# Minibinder interface review: anti-adapter protein IraP

The target is the anti-adapter protein IraP from Enterobacterales.

Target sequence: MLKPSVEASTEEKQLYGIKKAVIGLIEFVTTSLEQLGVDKLNEIVDPSLDELEVIIIELDKEASNYDDLNLRQALLLSRILISDIRQKNPEICAEGSRMLRRAQIL

Starting binder: MEEEEIEELEELLEEIPEVKRLLLDVFKKFLEGLEKYMENNPDDNDPSLEDLLEVWEKGIEEFEETMDDFEEYVKEELEEEEEEEEE

Every structure and outcome here is a computed prediction, and none comes from an experiment.

## The surface around target F28

The first mutant carries the binder substitutions E8L, F27G and F30Y. E8 rests on target T10, F27 on target L25 and F28, and F30 on target F28, V45, S48 and L52. The result is a predicted loss, with no reliable binding mode. Removing one ring and adding a hydroxyl to another may both disturb this nonpolar patch.

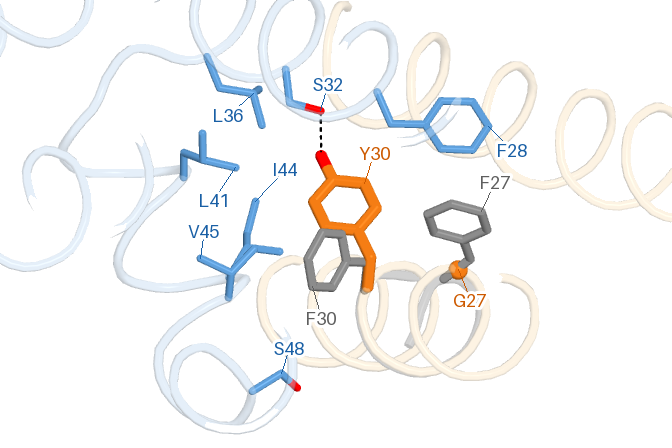
F30Y and F27G near target F28, V45 and S48, with old side chains in gray, new ones in orange and target residues in blue. These views use one predicted model apiece and draw its polar contacts as dashes; the text goes by what most predictions agree on, which may be fewer bonds.

E15F replaces a glutamate lying near the like-charged target E62, while F30L shrinks the ring beside target F28 and V45. The pair is predicted to be tolerated, and the starting binder remains the current lead. F15 lies against target I18 and E62. L30 keeps target F28 and V45 but gives up S48 and L52, so a smaller hydrophobe may suffice, unless F15 is compensating.

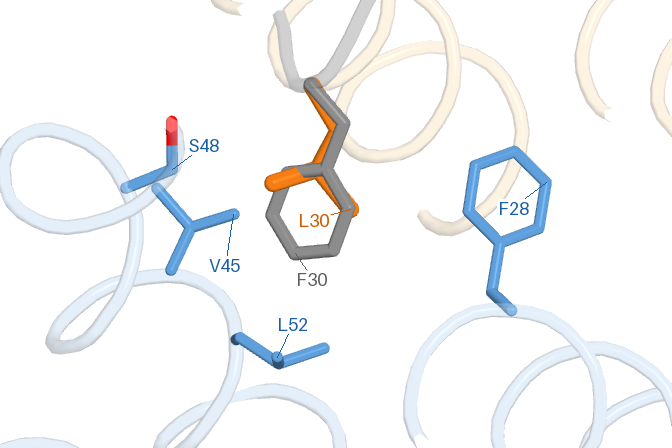
F30L with target F28, V45, S48 and L52.

G33T, S48H and W56F come next. G33 grazes target I44, S48 touches target Q35, and W56 covers target F28, S32 and I44, hydrogen bonding to S32. This mutant scores below the current lead. Its placement is uncertain, and although phenylalanine cannot make that hydrogen bond, the cause is unresolved.

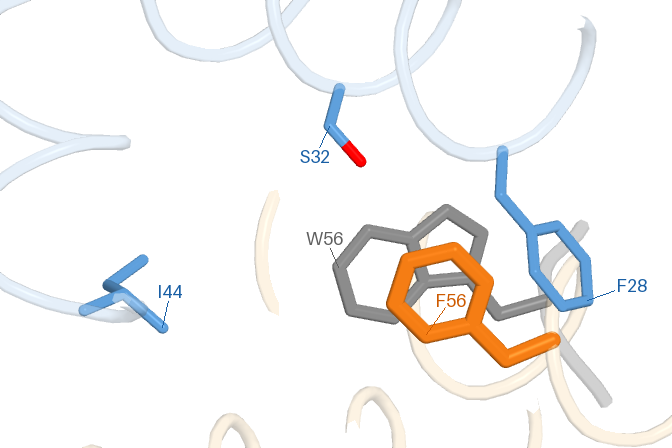
W56F with target F28, S32 and I44.

S48L, L49V and E77D alter the residues that touch target Q35, rest on target L36 and form a salt bridge with target K13, respectively. They are predicted to destabilize the complex. No dependable model emerges, possibly because the shorter V49 and D77 reach their partners less well.

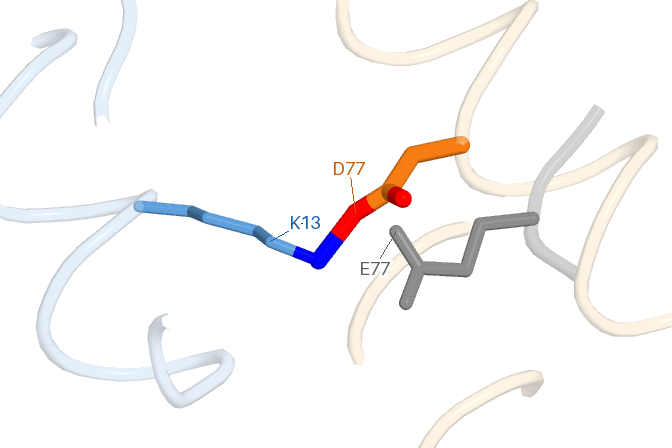
E77D with target K13.

## The target's N-terminal region and the helix contacts beside it

K29L, E62A and F70I replace a lysine paired with target E51, a glutamate brushing target M1, and a ring lying across target K13, Y16 and G17. The combination is expected to hurt. The binder shifts, L29 meets target S48, E51 and L52 without a salt bridge, A62 has no stable partner, and I70 reaches only target Q14. A branched side chain probably covers the flat surface at target G17 less well than a ring.

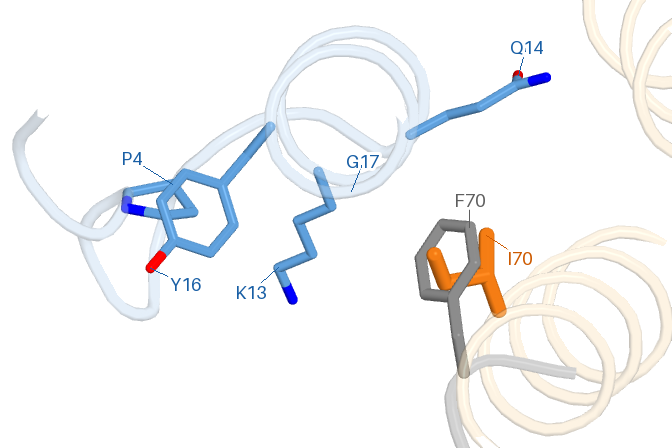
F70I with target K13, Q14, Y16 and G17.

F27M and F70Y change the ring on target L25 and F28 and the one over target G17. The mutant scores level with the current lead. M27 holds only target F28. Y70 preserves the phenylalanine's packing and hydrogen bonds to the backbone of target K13 and Q14, suggesting room for a hydroxyl.

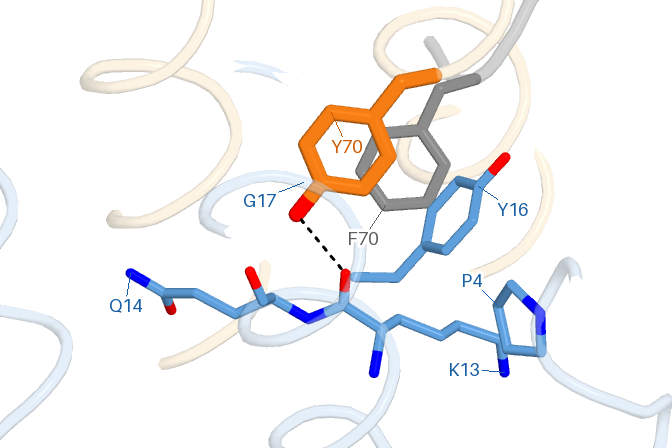
F70Y with target K13, Q14, Y16 and G17.

F27M returns with E15R, near target E62, and Y73D, which removes a tyrosine that rests on target K13 and hydrogen bonds to the target S5 backbone. The predicted effect is neutral. R15 forms a salt bridge with target E62, M27 touches target G24 and F28, and D73 merely skims target K3. The new charge pair may offset the lost ring.

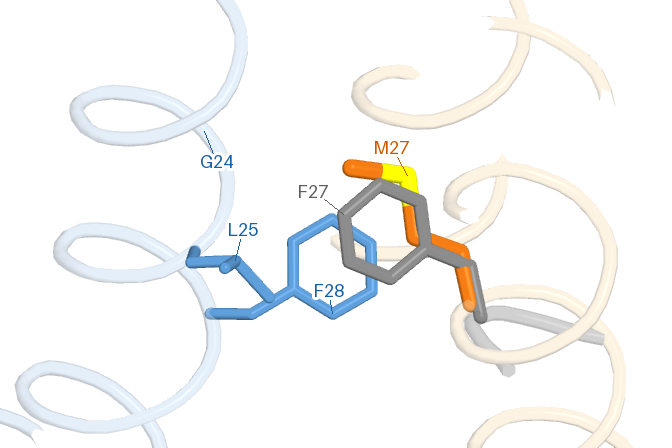
F27M with target G24, L25 and F28.

W56L and Y73F remove the side chains that hydrogen bond to target S32 and S5 and pack against target F28 and K13, respectively. This is a predicted gain, and the mutant becomes the current lead. L56 retains only target F28, while F73 nestles among target K3, P4 and K13. Neither hydrogen bond appears essential, and nonpolar packing on the proline may contribute, though the two effects cannot be separated.

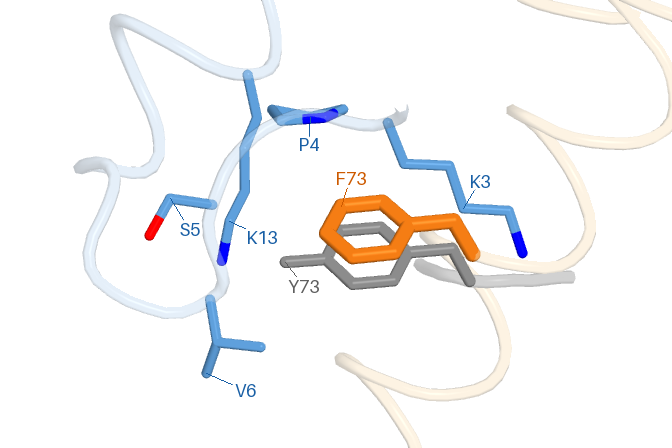
Y73F with target K3, P4, S5, V6 and K13.

L9I, L49F and M67R change residues in only marginal contact with target T10, L36 and K20, respectively. The mutant scores below the current lead. F49 settles on target L36, but I9 and R67 find no lasting partners, and the binder moves, taking L12 off target K13 and Q14. Repulsion between R67 and target K20 is one possible cause.

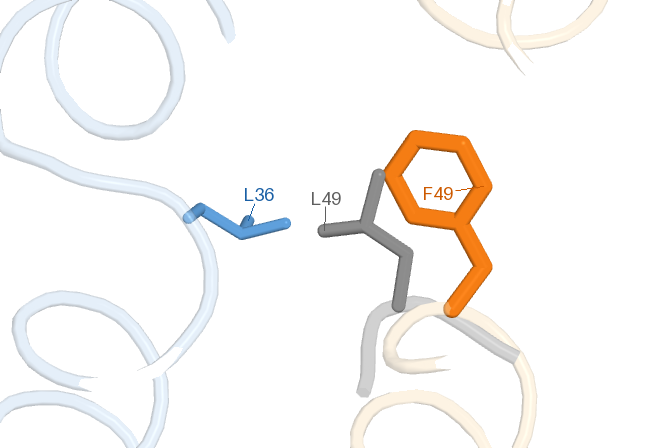
L49F with target L36, the old binder laid onto the new pose.

F30A strips the ring from target F28 and V45, while F73Y restores a hydroxyl beside target K3, P4 and K13. The pair is predicted to be severely damaging, and the binder cannot be placed reliably. Since earlier designs dock with Y73, a cavity at position 30 is the likelier cause, which also fits the tolerance of leucine there.

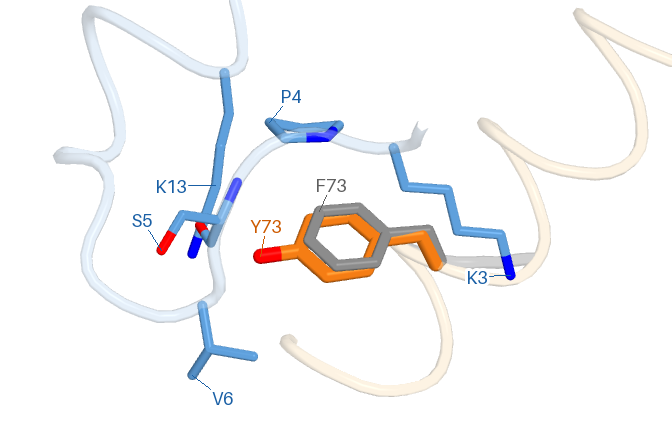
F73Y with target K3, P4 and K13, the variant laid onto the earlier design's pose.

L12H, D44S and F70L affect packing on target K13 and Q14, a loop salt bridge to target K40, and the ring over target P4, Y16 and G17. A large predicted loss follows, with no trustworthy pose. Any of them could be responsible, although this is another setback involving an aliphatic residue at position 70.

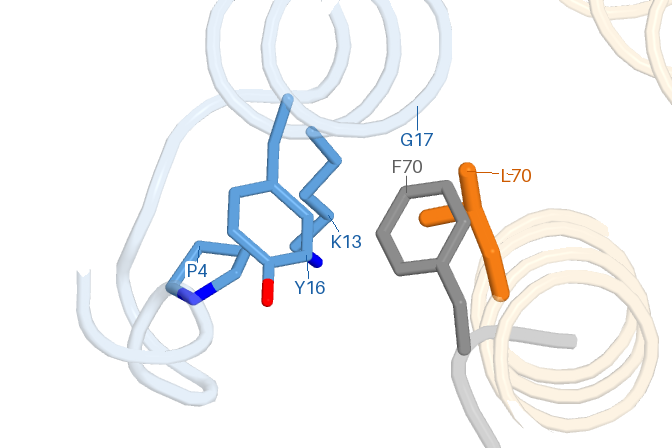
F70L with target P4, K13, Y16 and G17.

## The patch from target L36 to E51

E15D shortens the acid near target E62, K29H replaces the salt-bridge partner of target E51, and L34F enlarges a residue resting on target I44. Together they are predicted to stabilize the complex, and all enter the current lead. In a shifted pose, D15 just brushes target Q14 and Y66, H29 hydrogen bonds to target S48 and E51, and F34 spans target F28, L36, L41 and I44. Fuller coverage of that hydrophobic pocket plausibly helps, as may histidine's ability to both pack and hydrogen bond.

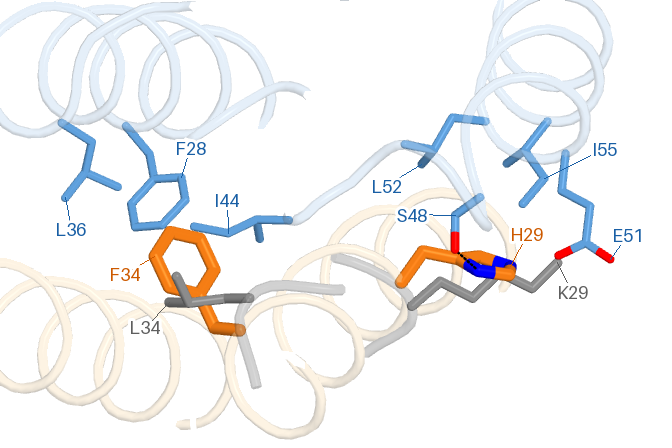
K29H and L34F with target F28, L36, I44, S48 and E51, the old binder laid onto the new pose.

G33L, L49Y and G59I add bulk where G33 grazes target I44, L49 sits on target L36, and G59 has no regular partner. The set is predicted to be advantageous and is carried forward. The binder repositions, with L33 on target V45 and P47, Y49 still on target L36, and I59 against target E27, F28 and T31. Replacing the glycines likely fills empty space and may stiffen both helices.

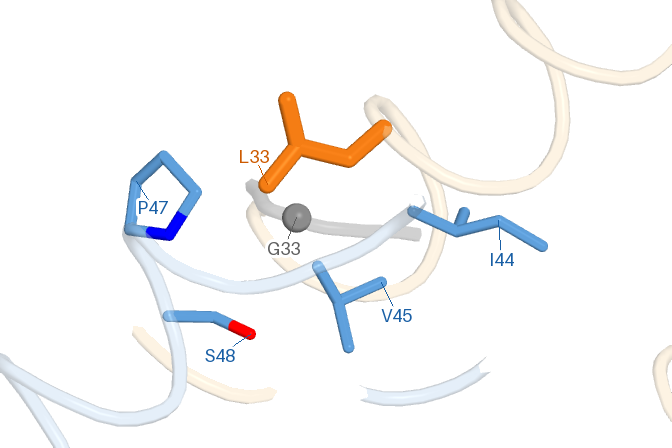
G33L with target I44, V45, P47 and S48.

## Along the binder's two helices

Y37N, I60W and E77W replace a tyrosine that touches target I44 and hydrogen bonds to target K40, an isoleucine on target F28, and a glutamate against target K13. The mutant scores far below the current lead and has no well-defined docking. The tryptophans may crowd the interface, and asparagine may be too short to stand in for Y37.

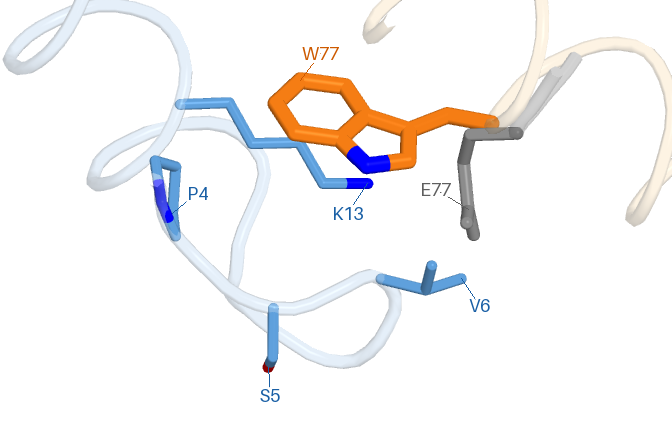
E77W with target P4, S5, V6 and K13.

E8H removes a glutamate that now hydrogen bonds to target T10, and I60L reshapes the contact with target F28. They are expected to hurt considerably. H8 turns to target Q14, L60 loses steady contact, and L12 leaves target K13, although E77 regains its salt bridge to that lysine. Close fit at positions 8 and 60 may matter, but neither is tested alone.

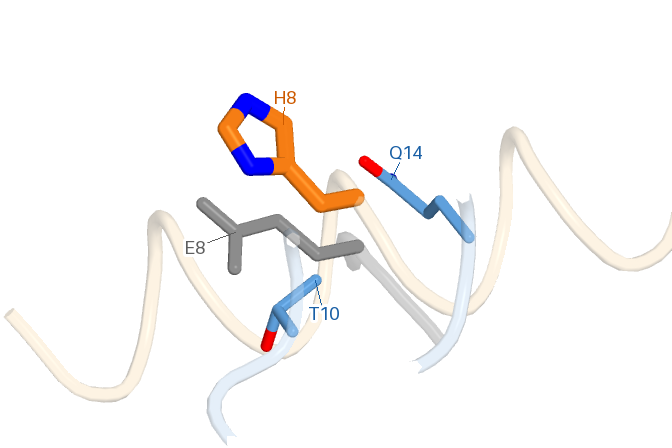
E8H with target T10 and Q14.

E10K, V19I and V26A change a residue with no consistent target contact, one loosely touching target A21 and L59, and one packed on target E51, L52 and I55. The mutant scores above the current lead and replaces it. K10 still has no steady partner, I19 packs on target L59, and A26 touches target L52 while its backbone hydrogen bonds to target S48. Alanine may let the helix sit closer, consistent with F27 now reaching target L52 and I16 reaching target G17.

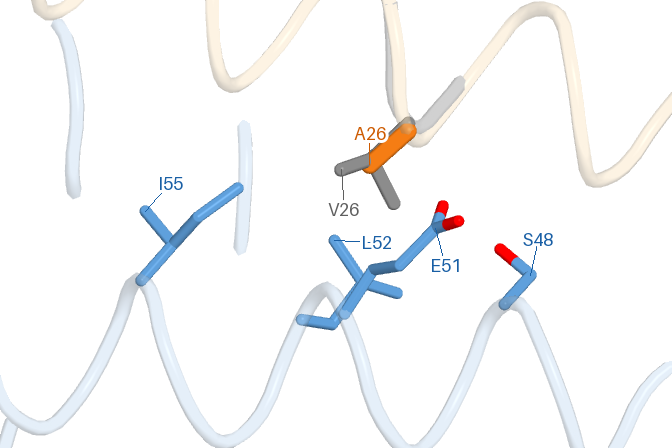
V26A with target S48, E51, L52 and I55.

L33E, F63K and T66R put charges in place of residues packing on target V45 and P47, target A21 and G24, and target K20, respectively. The predicted loss is large. E33 makes only glancing contacts, K63 keeps target G24 but not A21, and both K63 and R66 lie near the positive target K20. Repulsion and lost hydrophobic packing probably add up.

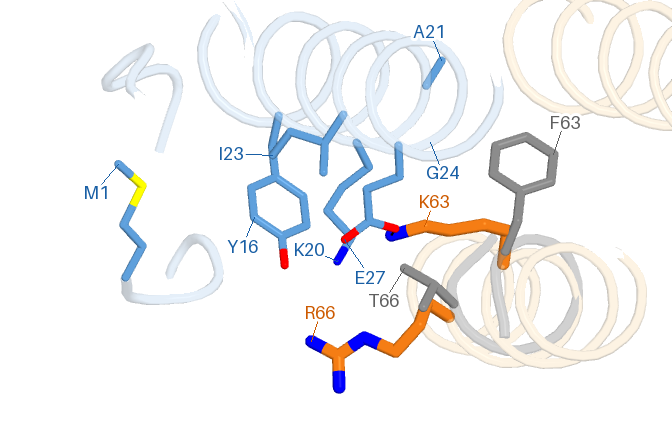
F63K and T66R with target K20, A21 and G24.

E8S, F63V and F73M trim the residues on target T10, target A21 and G24, and target P4, V6 and K13, respectively. They are predicted to destabilize the complex strongly. The binder slides, S8 has no stable contact, V63 lands on target K20 and A21, and M73 keeps only target K13. Reduced coverage at several sites is the likely reason.

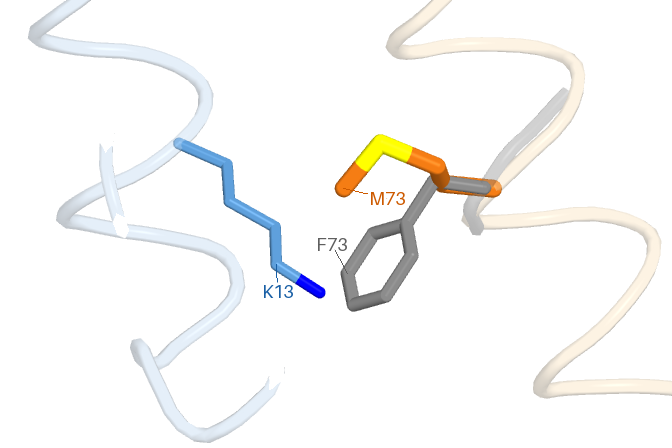
F73M with target K13, the old binder laid onto the new pose.

## The complex as a whole

The best design is the lead produced by E10K, V19I and V26A, which also inherits W56L, Y73F, E15D, K29H, L34F, G33L, L49Y and G59I. It scores far above the starting binder, with a confidently modelled interface.

Final binder: MEEEEIEELKELLEDIPEIKRLLLDAFKHFLELFEKYMENNPDDNDPSYEDLLEVLEKIIEEFEETMDDFEEFVKEELEEEEEEEEE

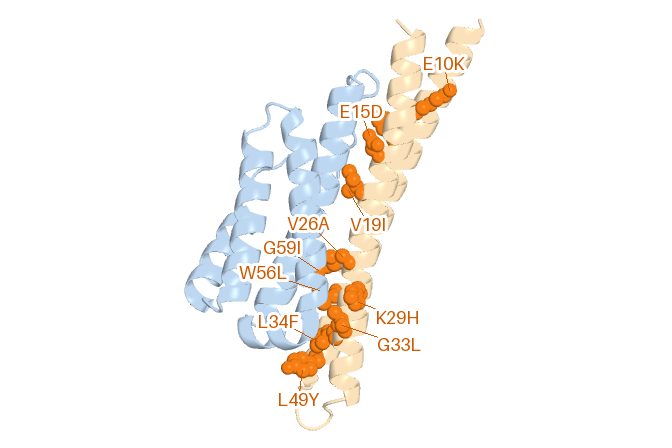
The final complex, with the target in pale blue, the binder in pale orange and side chains that differ from the start as orange spheres.

## What IraP wants from a binder

The predictions favor a hydrophobic core around target F28, made by binder F27, F30, L56, I59 and I60 and extended by L33 and F34 toward target I44, V45 and P47. Position 30 appears to need a sizeable nonpolar side chain, whereas 26 can be small and 56 need not be aromatic. Binder I19, L22 and L23 continue the nonpolar strip over target I55 and L59.

Rings are favored at binder 63 and 70, over target G24 and G17, and phenylalanine at 73 suits target P4. The leading design keeps polar partners at the edges: H29 for target E51, Y37 and D44 for target K40, and E8 beside target T10.

The models argue against hollowing out position 30, aliphatic residues at 70, a charge at 33, tryptophans at 60 and 77, and positive charges near target K20. Because every mutant combines substitutions, these preferences for individual positions remain inferences.